Q: What are the starting sequences?

A: The target is a negative regulator of transcription from Vibrio, possibly a single domain of it: MTQEITNVDANVRRDWTKREIMNALEDVGTSVRAISIANGKAPGTYYMVWNNTYRKAQEAIANALELSPEEIWPSRYQPKKGRCDVPNS

The binder is a nanobody, numbered sequentially along its chain: QVQLQESGGGLVQAGGSLRLSCVASGRIDSNTLMVWFRQAPGKERKFVAAIQDTWTMYAESVKGRFTISRDNAKNTVHLQMNSLKPEDTAVYYCHSLDTDTLEVYWGKGTQVTVSS

All structures and binding outcomes here are computed, not measured.

Q: How does the starting design sit?

A: The binder's L33 in CDR1 and framework residues F37 and F47 cover a target loop containing A42 and P43. CDR2 meets the target's R33, I37 and P43, while CDR3 lies against its helical residues K18, Y47 and W50. Each variant is compared with the template, the best design so far.

Q: Claim: the L97A variant binds better than the template. Agree or disagree?

A: Disagree; it is predicted to bind far worse. L97 in CDR3 rests against the target's Y47, and with alanine no reliable pose emerges. A methyl group is probably too short to reach the aromatic ring.

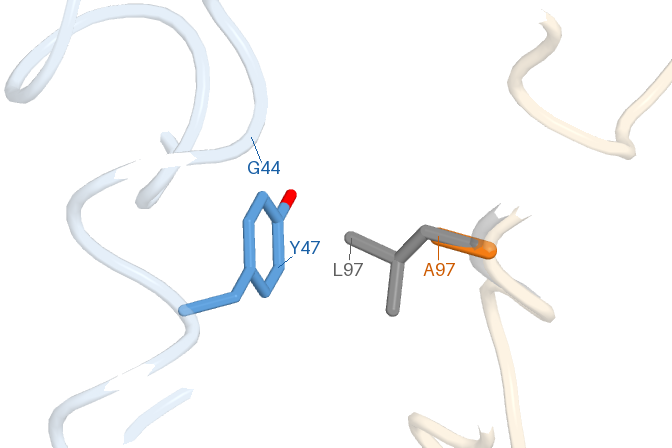
L97A laid onto the template's pose near G44 and Y47, with the old side chain gray, the new one orange and target residues blue. Here and below, any dashes link polar atoms that lie close in one sampled model; the text goes by what most predictions agree on, which may be fewer bonds.

Q: With L97G, would the complex be more or less stable?

A: Far less stable, by prediction. Glycine removes the side chain that meets Y47, and the placement is again uncertain. Both truncations suggest this position needs hydrophobic bulk.

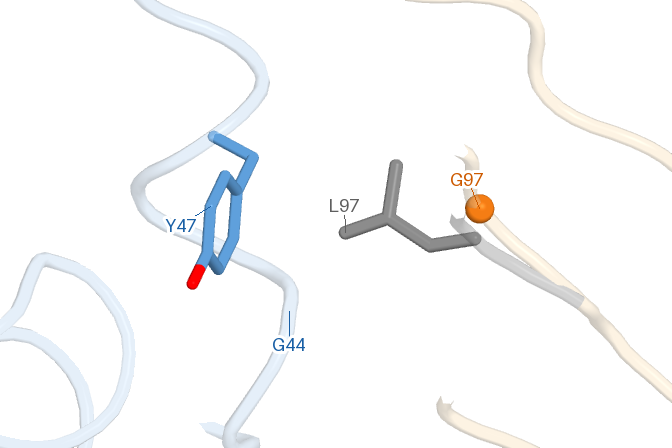
L97G overlaid on the template's pose, with target G44 and Y47.

Q: Is W55F likely to harm binding?

A: Yes, it is predicted to be harmful. W55 in CDR2 spans the target's R33, I37 and P43, while the phenylalanine variant has no dependable pose. The smaller ring may cover that patch less well.

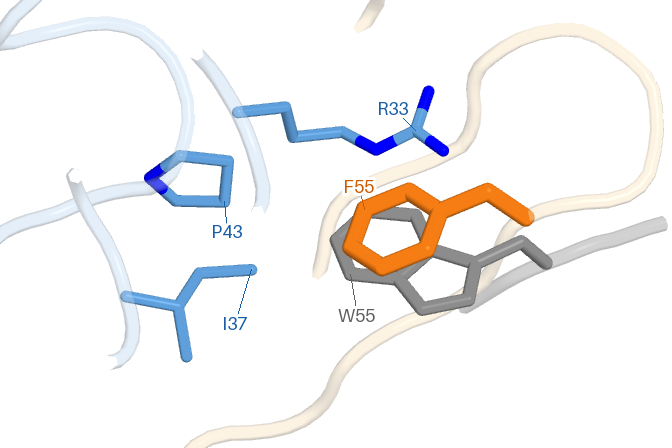
W55F beside target R33, I37 and P43.

Q: Claim: T54G improves on the template. Agree or disagree?

A: Disagree; predicted binding is about equal. Neither threonine nor glycine at this CDR2 position touches the target consistently, which may explain the tolerance.

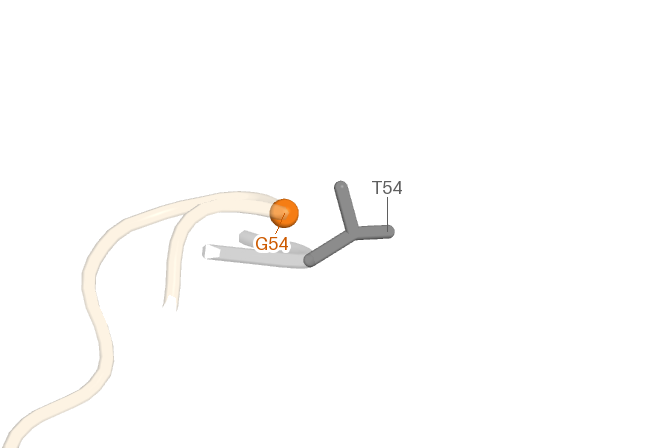
T54G, with no target residue close enough to draw.

Q: Would M57Q make the complex more or less stable?

A: Far more stable in the prediction, so it becomes the template. M57 in CDR2 touches the target's I37 and P43; glutamine keeps only I37. Elsewhere, the binder's A50 now meets P43, Q52 lies against R33, and the T99 backbone hydrogen-bonds to the target's W50. The benefit may come from the whole binder settling differently.

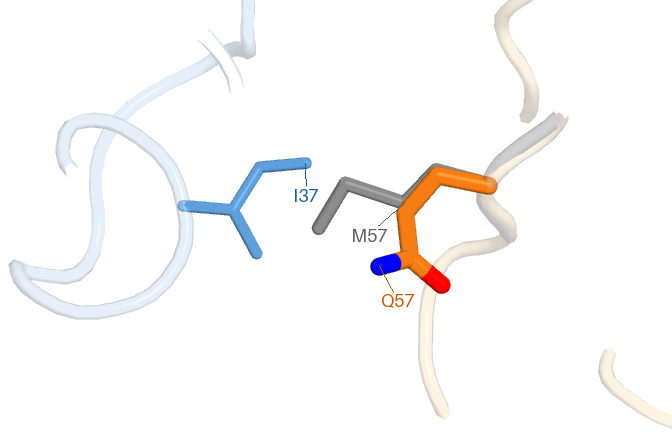
M57Q near target I37, with the old binder laid onto the new pose.

Q: Is A50L likely to be harmful?

A: Yes, severely, according to the prediction. A50 in CDR2 sits against the target's P43, and leucine leaves the binder without a clear placement. There is probably too little room for it.

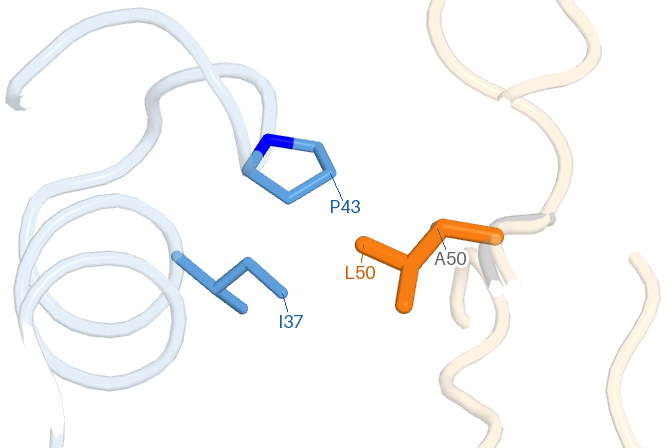
A50L superimposed on the template's pose, with target I37 and P43.

Q: Claim: L33G makes a better binder. Agree or disagree?

A: Disagree; computed binding is far worse. L33 in CDR1 contacts the target's P43, and the glycine variant finds no convincing pose. Losing nonpolar cover for the proline ring is a plausible cause.

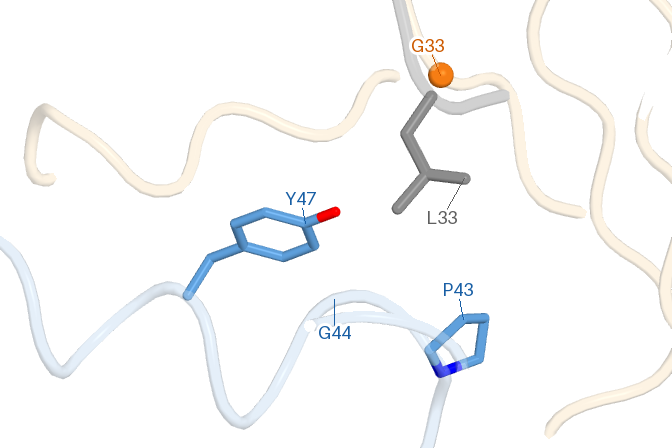
L33G on the template's pose, near target P43, G44 and Y47.

Q: What does D100N do to the stability of the complex?

A: It is predicted to lower it sharply. D100 in CDR3 makes a backbone hydrogen bond and a salt bridge with the target's K18. Asparagine keeps the backbone bond but loses the salt bridge. Since the side chains are similar in size, charge seems to matter.

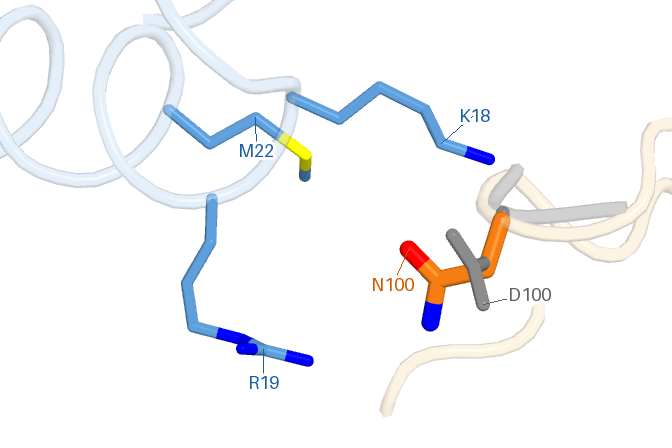
D100N with target K18, R19 and M22.

Q: Is L102M likely to hurt binding?

A: Yes, the predicted loss is large. In the current template, L102 in CDR3 nestles against the target's Y47, M48, W50 and N51. Methionine retains only Y47 and M48, and the binder's T99 loses its backbone bond to W50. Leucine's branched shape may seat the loop better.

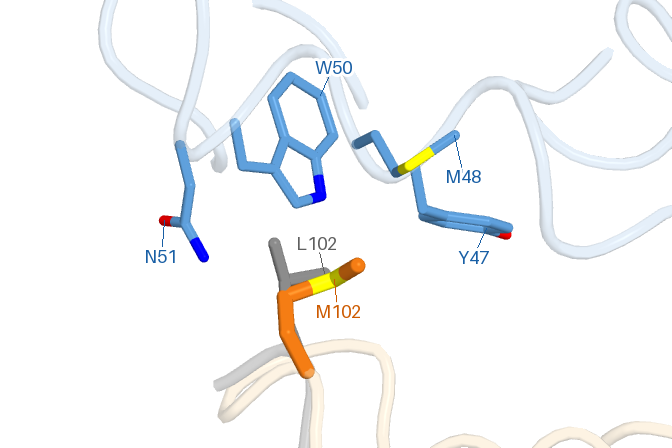
L102M among target Y47, M48, W50 and N51.

Q: Claim: the T99Y variant outdoes the template. Agree or disagree?

A: Disagree; it is expected to bind far worse. T99 in CDR3 touches the target's Y47 and bonds through its backbone to W50. Tyrosine yields no trustworthy pose, perhaps because its ring is too large here.

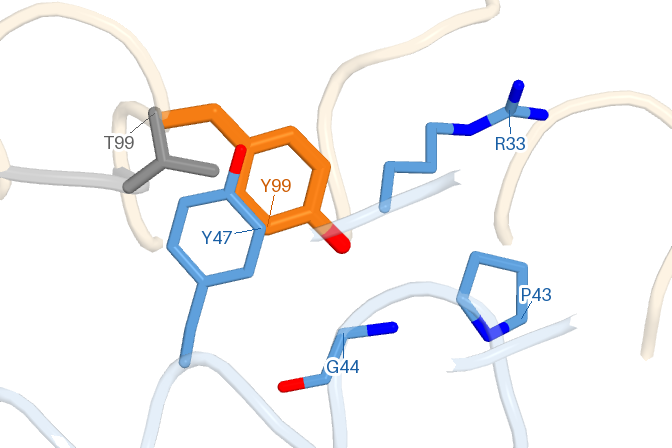
T99Y with target R33, P43, G44 and Y47.

Q: Would the complex be more or less stable with L33P?

A: Much less stable, as modelled. Leucine's contact with the target's P43 gives way to an uncertain pose. Proline has less reach and may also distort the CDR1 backbone.

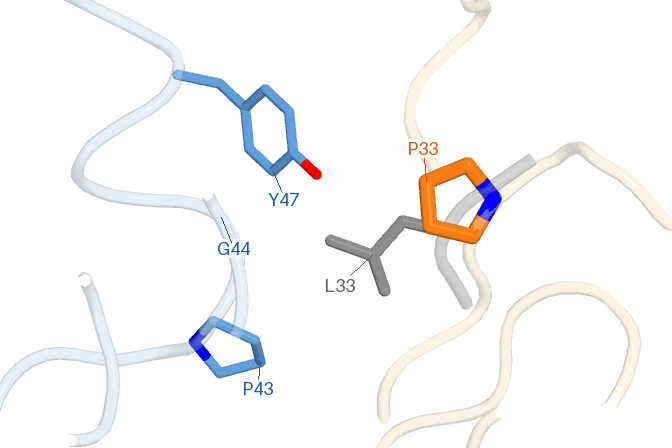
L33P placed on the template's pose, beside target P43, G44 and Y47.

Q: Is L33E likely to be damaging?

A: Yes, it is predicted to be very damaging, again without a settled pose. Glutamate would put a charge where leucine meets the target's nonpolar P43. All the substitutions at this position point toward a need for a sizeable hydrophobic side chain.

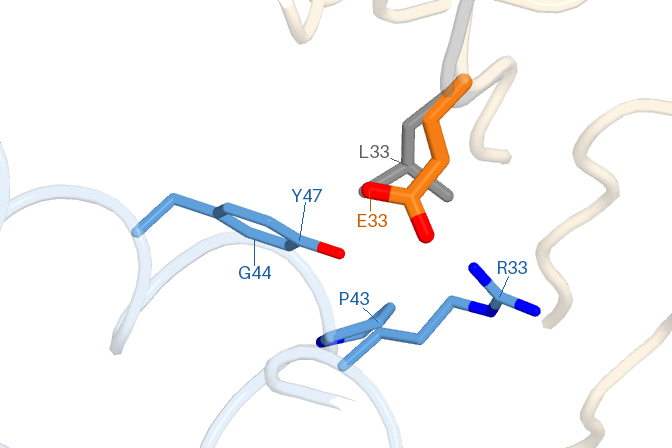
L33E overlaid on the template's pose, with target R33, P43, G44 and Y47.

Q: Claim: D100Q gives a better binder. Agree or disagree?

A: Disagree; predicted binding is worse. Like asparagine, glutamine preserves the backbone bond to the target's K18 but cannot form the salt bridge. The binder's Q52 also stops resting against R33. Both amides point to the value of the negative charge.

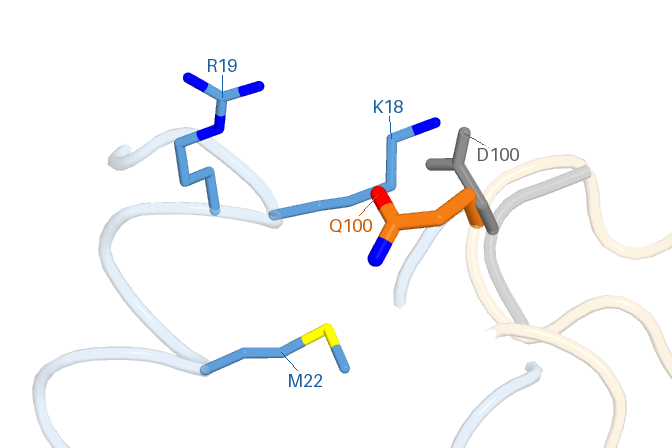
D100Q near target K18, R19 and M22.

Q: Would T99N leave the complex more or less stable?

A: Far less stable in the prediction. Threonine's contacts with the target's Y47 and W50 give way to a poorly defined pose. Asparagine is more polar and lacks threonine's branch next to the backbone; either difference could matter.

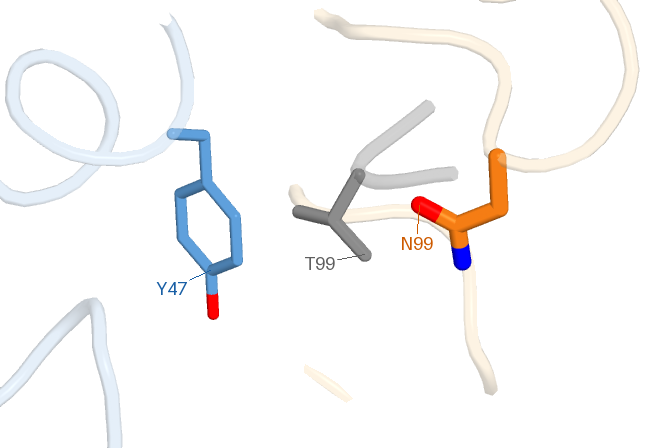
T99N laid onto the template's pose, beside target Y47.

Q: Is L102Y likely to impair binding?

A: Yes, a steep drop is predicted. Leucine fits against the target's Y47, M48, W50 and N51, whereas tyrosine gives no reliable arrangement. Taken with methionine, this suggests the site is selective about shape.

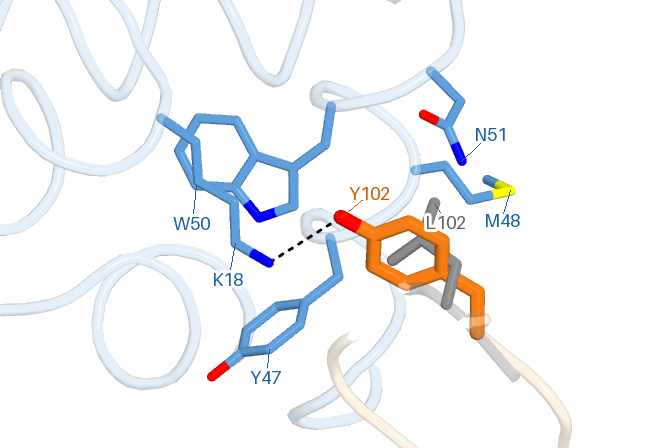
L102Y with target K18, Y47, M48, W50 and N51.

Q: Claim: T99I binds better than the template. Agree or disagree?

A: Agree; it is predicted to bind better and becomes the template. Isoleucine keeps both the contact with the target's Y47 and the backbone bond to W50, so the contacts alone don't explain the gain. Unlike tyrosine and asparagine, it shares threonine's branching, and it may offer Y47 a more hydrophobic surface.

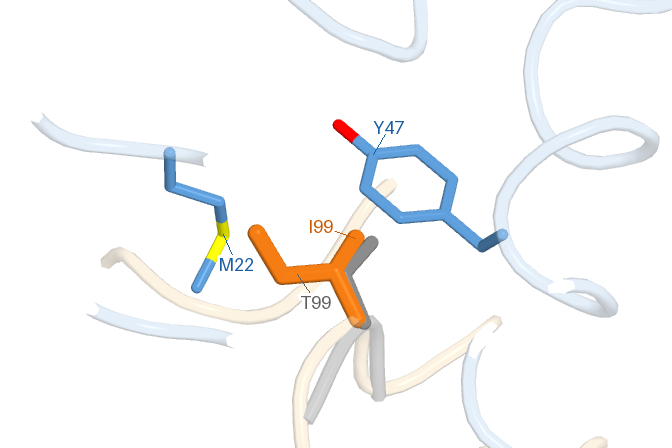
T99I beside target M22 and Y47.

Q: With V35Y, is the complex more or less stable?

A: It is computed to be far less stable. V35 in CDR1 only grazes the target's P43, and tyrosine leaves the pose unresolved. A large ring probably crowds the target loop.

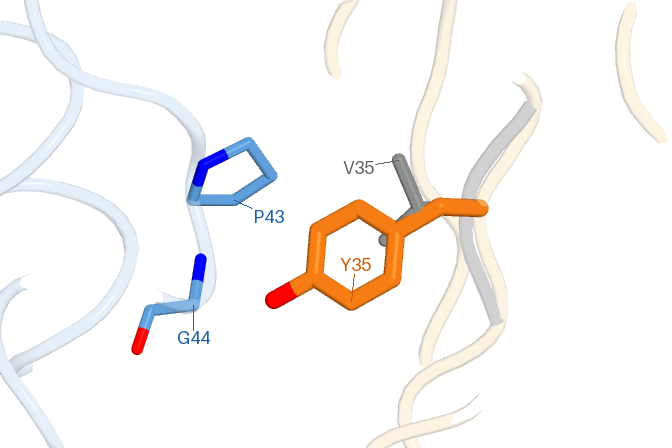
V35Y superimposed on the template's pose, near target P43 and G44.

Q: Which design is best overall?

A: The one carrying M57Q and T99I: QVQLQESGGGLVQAGGSLRLSCVASGRIDSNTLMVWFRQAPGKERKFVAAIQDTWTQYAESVKGRFTISRDNAKNTVHLQMNSLKPEDTAVYYCHSLDIDTLEVYWGKGTQVTVSS

It is predicted to bind far better than the starting design, with moderate confidence in the modelled interface.

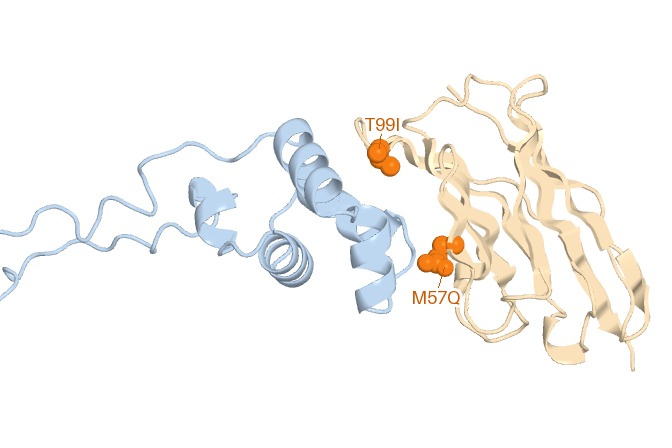
The final complex, with the target pale blue, the binder pale orange and the side chains changed by M57Q and T99I as orange spheres.

Q: What does this target want from a binder?

A: The predictions favor close nonpolar cover of the target's A42 and P43 loop: leucine at binder position 33 and small side chains at 35 and 50, alongside the untested F37 and F47. In CDR2, they prefer tryptophan at 55 against R33, I37 and P43, and glutamine over methionine at 57.

In CDR3, they favor branched hydrophobic residues, L97, I99 and L102, around the target's Y47, plus a negative charge at 100 facing K18. They disfavor shrinking 33, 55 or 97, putting proline or glutamate at 33, enlarging 35 or 50, neutralizing 100, using tyrosine or asparagine at 99, and swapping L102 for methionine or tyrosine.